How does a binder grip a surface made largely of loops, where charged side chains and exposed backbone lie among scattered hydrophobic groups? Any polar group it covers gives up water and needs a new partner. That is the problem at this site on a transposase IS30-like HTH domain-containing protein from Faecalibacterium, and our binder is a nanobody.

The target: MGGRHLTIEDRRELEKYYLDRISVESIAETLRVHRSTIYNELRRGDTGRVDKNGNCEYSAELAQKRICDARRSIHHKKQEDTANADV

The starting nanobody: QVQLQESGGGLVQAGGSLRLSCAASAASISDYNMGWYRQAPGKERAAAAAALPGFGPRAADSVKGRFTISRDNAKNTVYLQMNSLKPEDTAVYYCAAAVPDDPYWDYWGQGTQVTVSS

Numbering is sequential along each chain, with no antibody scheme. Every structure and every effect on binding here is computed, and none is measured.

At the start, the binder's framework Y37 hydrogen-bonds to the backbone of target N53. CDR2 contacts the target through L52, F55 and R58, and CDR3 through D101, P103, Y104 and W105. Each design mutates the incumbent, the best design so far, and is compared with it.

## Design 1: W105F

With W105F in CDR3, the modelled interface deteriorates. The tryptophan lies against target G54 and hydrogen-bonds to N55 and the backbone of N53. Phenylalanine is aromatic too, but smaller and without a donor, which may be why no reliable pose emerges.

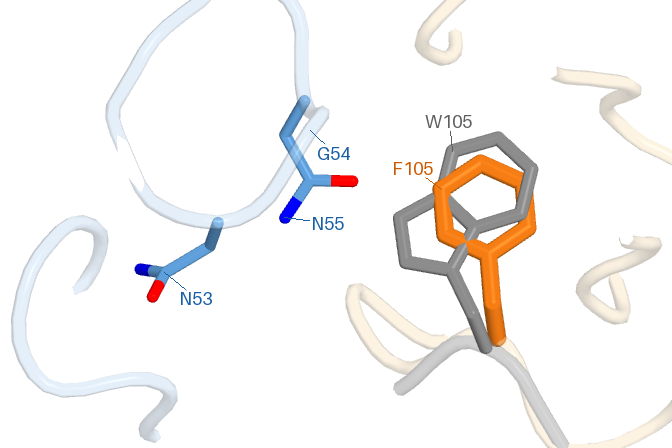
W105F laid onto the earlier pose by target N53, G54 and N55, with the old side chain gray, the new one orange and the target blue. Each close-up shows one of several predicted models, with close polar atoms joined by dashes; the text goes by what most predictions agree on, which may be fewer bonds.

## Design 2: R58Q

R58Q, in CDR2, ranks lower. The arginine forms a salt bridge with target D46, hydrogen-bonds to the backbone of R49, and rests along G48, R49, V50 and C56. Glutamine has neither its charge nor its reach, though with the pose uncertain we cannot tell which matters more.

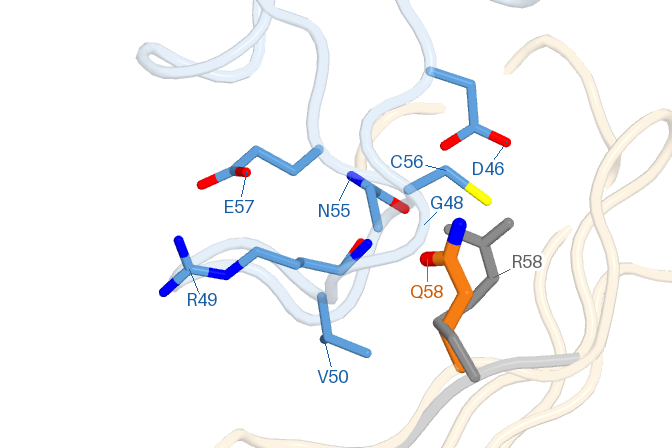
R58Q overlaid on the earlier pose near target D46, R49 and V50.

## Design 3: R58H

R58H is predicted to be harmful. Histidine is short and mostly neutral, so it is probably a poor substitute opposite target D46. The model cannot place this binder with confidence, and the starting design remains the incumbent.

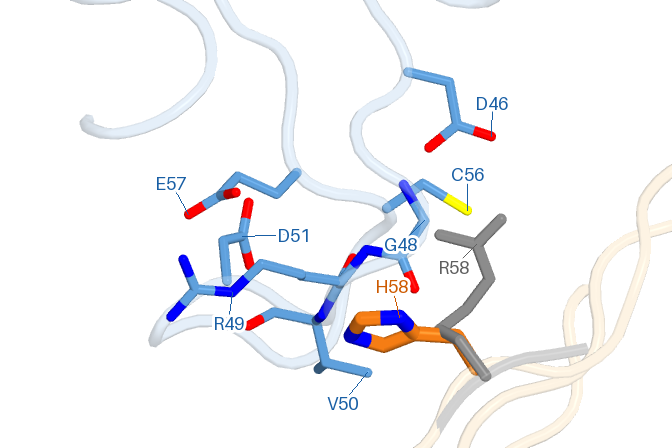
R58H superimposed on the earlier pose beside target D46, R49 and C56.

## Design 4: Y104D

With Y104D in CDR3, the modelled interface improves. The tyrosine simply leans on target R21, whereas the aspartate forms a salt bridge with it. This arginine apparently suits an opposite charge better than an aromatic ring. We carry D104 forward.

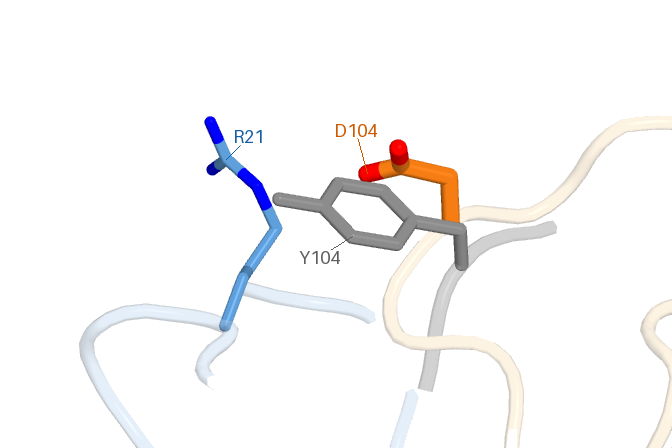
Y104D beside target R21.

## Design 5: W105R

W105R ranks far lower. In the incumbent, the indole covers target G54 and bonds to the backbone of N53. Arginine can donate hydrogen bonds, but it replaces a rigid ring with a flexible, charged chain, and no dependable pose results. A donor alone seems insufficient.

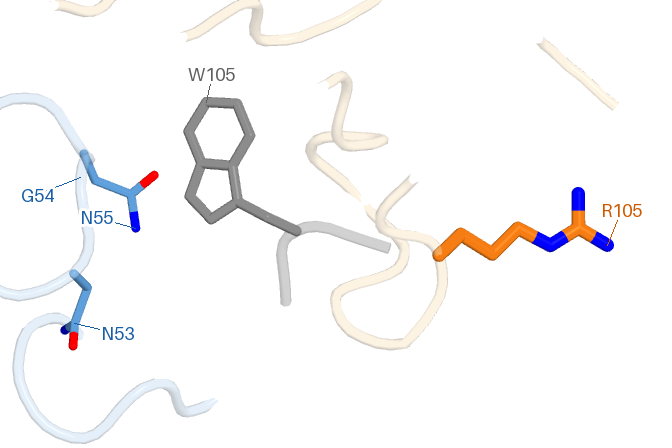
W105R laid onto the earlier pose near target N53, G54 and N55.

## Design 6: P103L

P103L, in CDR3, is predicted to be helpful. Proline touches target R21 and S23; leucine keeps R21 and trades S23 for Y18 and V24, two partners suited to a hydrophobic side chain. Binder D101 also settles against V24 and gains a backbone-to-backbone hydrogen bond with it, perhaps because the loop is freer without proline. L103 joins the incumbent.

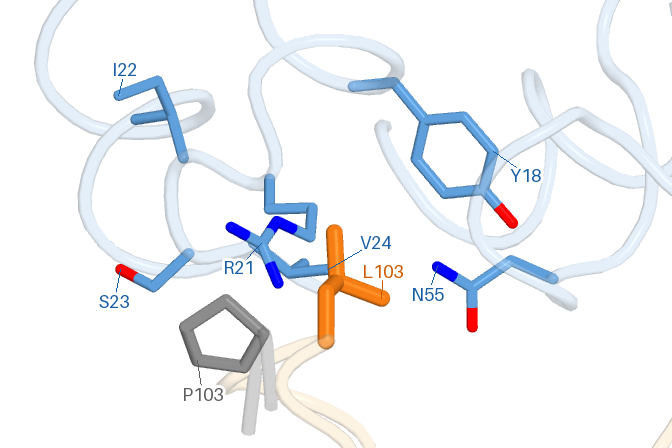
P103L among target Y18, R21, S23 and V24.

## Design 7: W105H

The modelled interface deteriorates sharply with W105H. Histidine retains a ring NH, yet yields no trustworthy pose. Its small ring may be unable to cover target G54 while reaching N53 and N55, as the indole does.

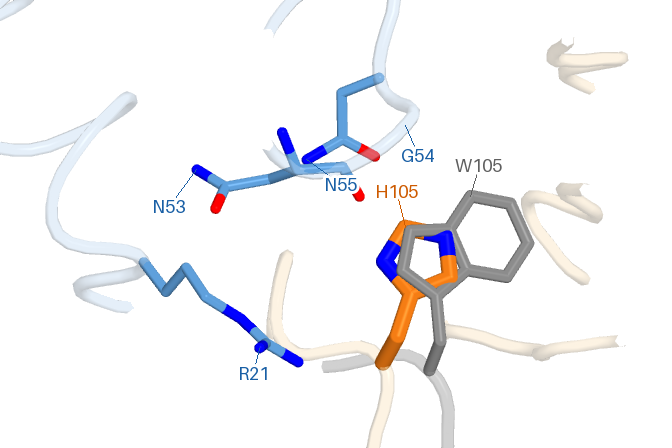
W105H near target N53, G54 and N55.

## Design 8: L103R

L103R ranks lower. Arginine still lies against target Y18 and R21, and even adds a hydrogen bond to Y18. But it loses V24, and binder D101 stops packing there too. The new bond apparently cannot make up for that, and a positive charge beside R21 may cost something as well.

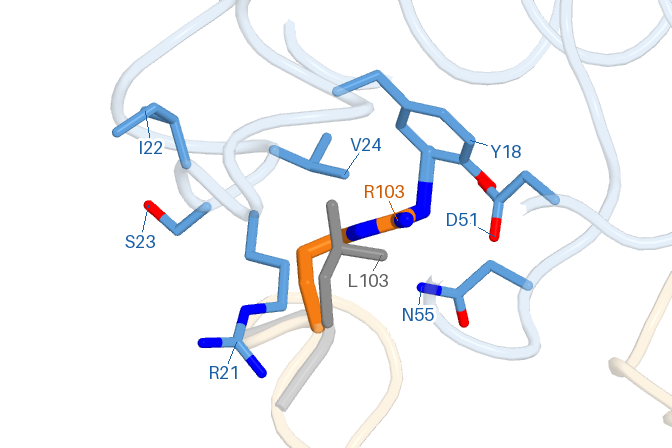
L103R with target Y18, R21 and V24.

## Design 9: A50H

A50H, in CDR2, is predicted to be very harmful. The alanine only grazes target G54, and with histidine the binder finds no convincing pose. A bulky ring may not fit the space beside this loop.

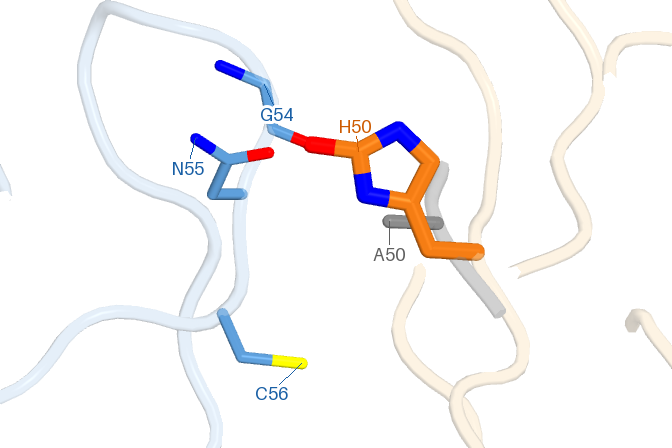
A50H facing target G54, N55 and C56.

## Design 10: G54D

G54D, at the binder's own position 54 in CDR2, ranks far lower. The glycine hardly reaches target R43, while the aspartate makes a salt bridge with it, so the contacts do not explain the result. Perhaps the loop needs a backbone shape that glycine adopts more easily.

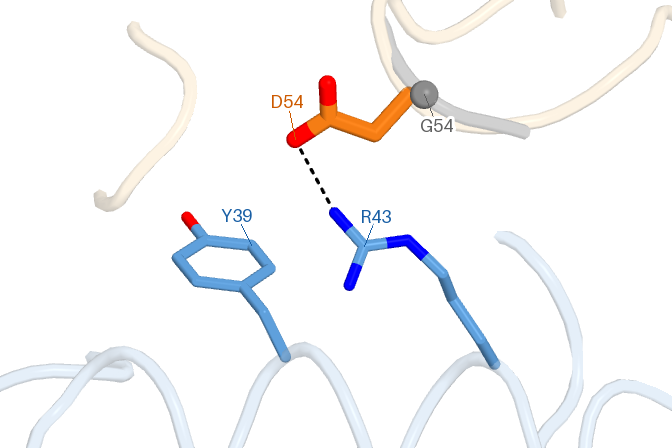
Binder G54D near target Y39 and R43.

## Design 11: R58H

R58H, now in the incumbent carrying L103 and D104, makes the modelled interface deteriorate markedly. This time we have contacts to inspect. Histidine touches target D46, G48, R49 and C56, but the salt bridge to D46 becomes a hydrogen bond, and both the V50 contact and the bond to the R49 backbone disappear. That suggests charge and length both count.

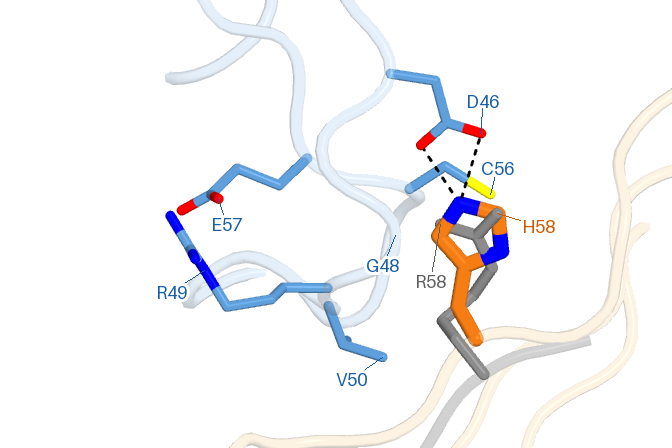
R58H beside target D46, G48, R49, V50 and C56.

## Design 12: W105F

In this same background, W105F ranks lower. Phenylalanine merely brushes target N53, G54 and N55, and both of tryptophan's hydrogen bonds are gone. Binder L103 picks up a contact with N55, apparently too little to compensate.

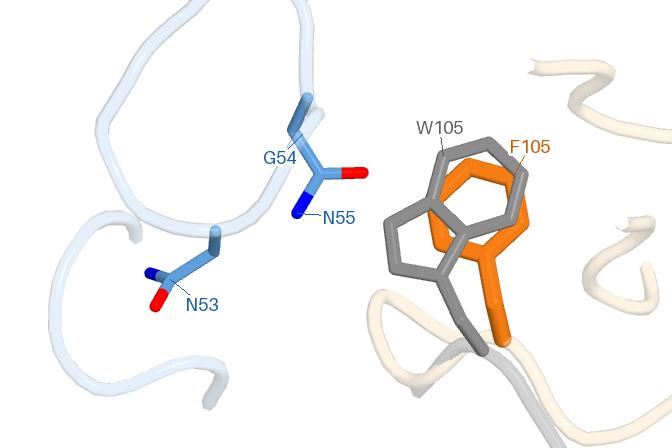
W105F by target N53, G54 and N55.

## Design 13: R58G

R58G is predicted to do substantial harm. Glycine removes the whole side chain that pairs with target D46 and lines the loop from G48 to V50, and it may also loosen CDR2. The resulting pose is unreliable.

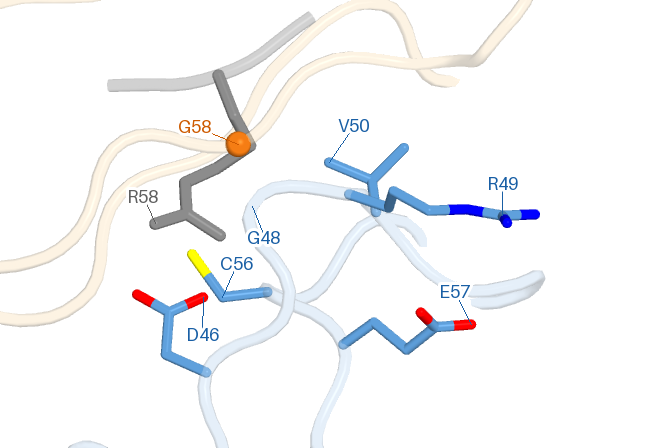
R58G near target D46, R49 and V50.

## Design 14: W105A

W105A ranks far below the incumbent. A methyl group can replace neither the indole's broad face on target G54 nor its hydrogen bonding to the neighbouring asparagines. That plausibly explains why the model settles on no clear pose.

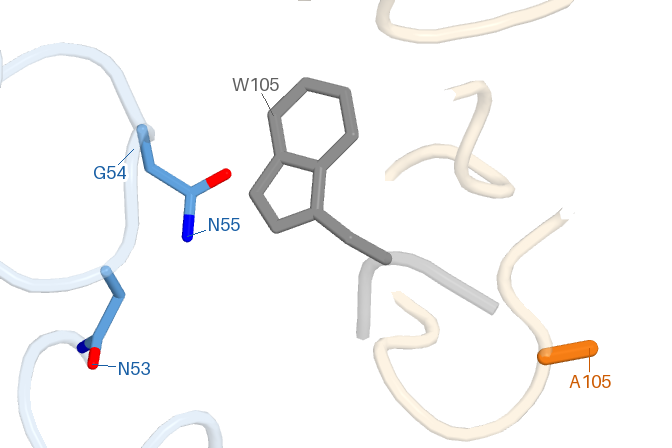
W105A overlaid on the earlier pose at target N53, G54 and N55.

## Design 15: L103A

With L103A, the modelled interface deteriorates. Alanine touches target R21 and S23, just as proline did, and gives up Y18 and V24. Leucine's advantage therefore seems to involve its reach, beyond simply removing proline.

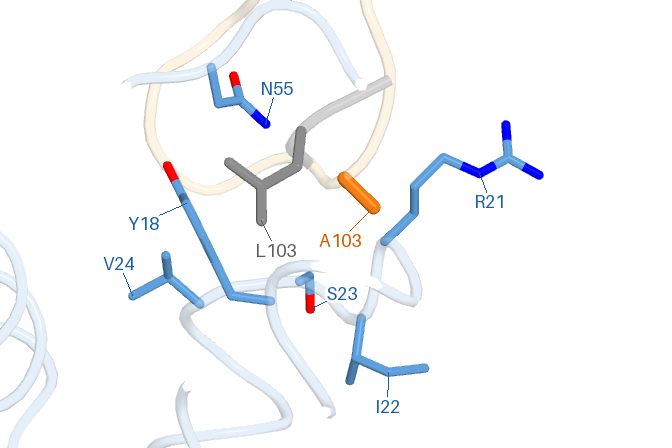
L103A among target Y18, R21, S23 and V24.

## Design 16: L103I

L103I ranks much lower. Isoleucine keeps target Y18 and R21 but misses V24, and binder D101 also loses its packing on V24. Branching next to the backbone may be awkward in this loop. Arginine loses the same contacts with a smaller penalty, so they do not fully explain the drop.

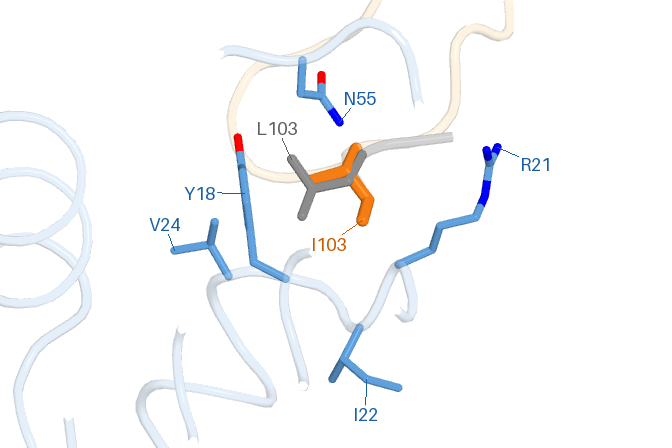
L103I with target Y18, R21 and V24.

## Design 17: A50N

A50N is predicted to be helpful. Where alanine scarcely meets target G54, asparagine hydrogen-bonds to its backbone. The amide seems compact enough to fit where histidine may not, while giving an exposed peptide group a partner. Binder F55 loses its contact with target D46, but the mutation is kept.

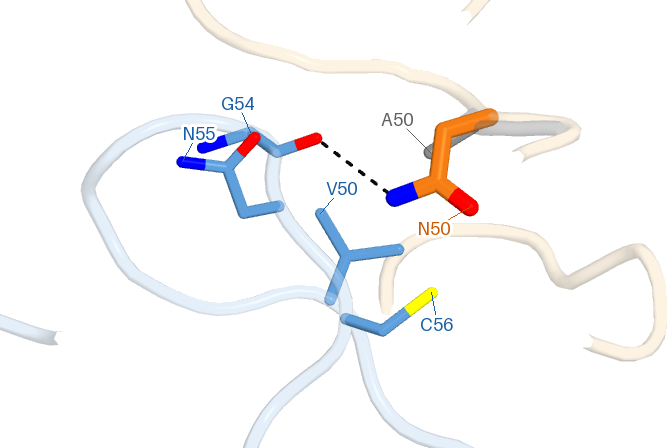
A50N beside target V50, G54, N55 and C56.

## What this target wants

The best design overall combines A50N/P103L/Y104D. It ranks far above the start, and its interface is predicted with confidence.

Its sequence: QVQLQESGGGLVQAGGSLRLSCAASAASISDYNMGWYRQAPGKERAAAANALPGFGPRAADSVKGRFTISRDNAKNTVYLQMNSLKPEDTAVYYCAAAVPDDLDWDYWGQGTQVTVSS

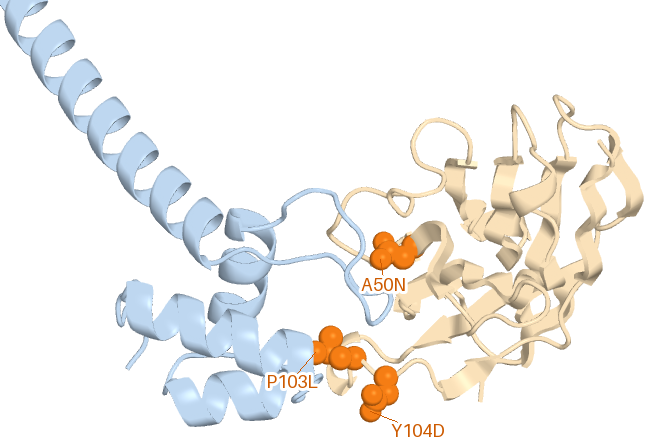
The whole complex, with the target pale blue, the binder pale orange and the side chains that differ from the start as orange spheres.

The predictions favor two anchors on the binder: R58, long and positive, bridging to target D46 and lining the adjacent loop, and W105, a broad ring with a donor, set against target N53, G54 and N55. Every replacement tried at either position ranks lower.

Around them, the predictions favor a compact amide at binder position 50 for the backbone of target G54, leucine at 103 for Y18, R21 and V24, and a negative charge at 104 for R21. Binder Y37, L52, F55 and D101 also contribute contacts, with F55 on target L42, R43 and C56, and D101 on V24, R35 and Y39. These four are never mutated, so their importance is untested.

The predictions argue against histidine at binder position 50, aspartate in place of the binder's G54, and side chains at 103 that miss target V24. Here an added salt bridge or hydrogen bond seems to help only when the residue making it also fits its surroundings.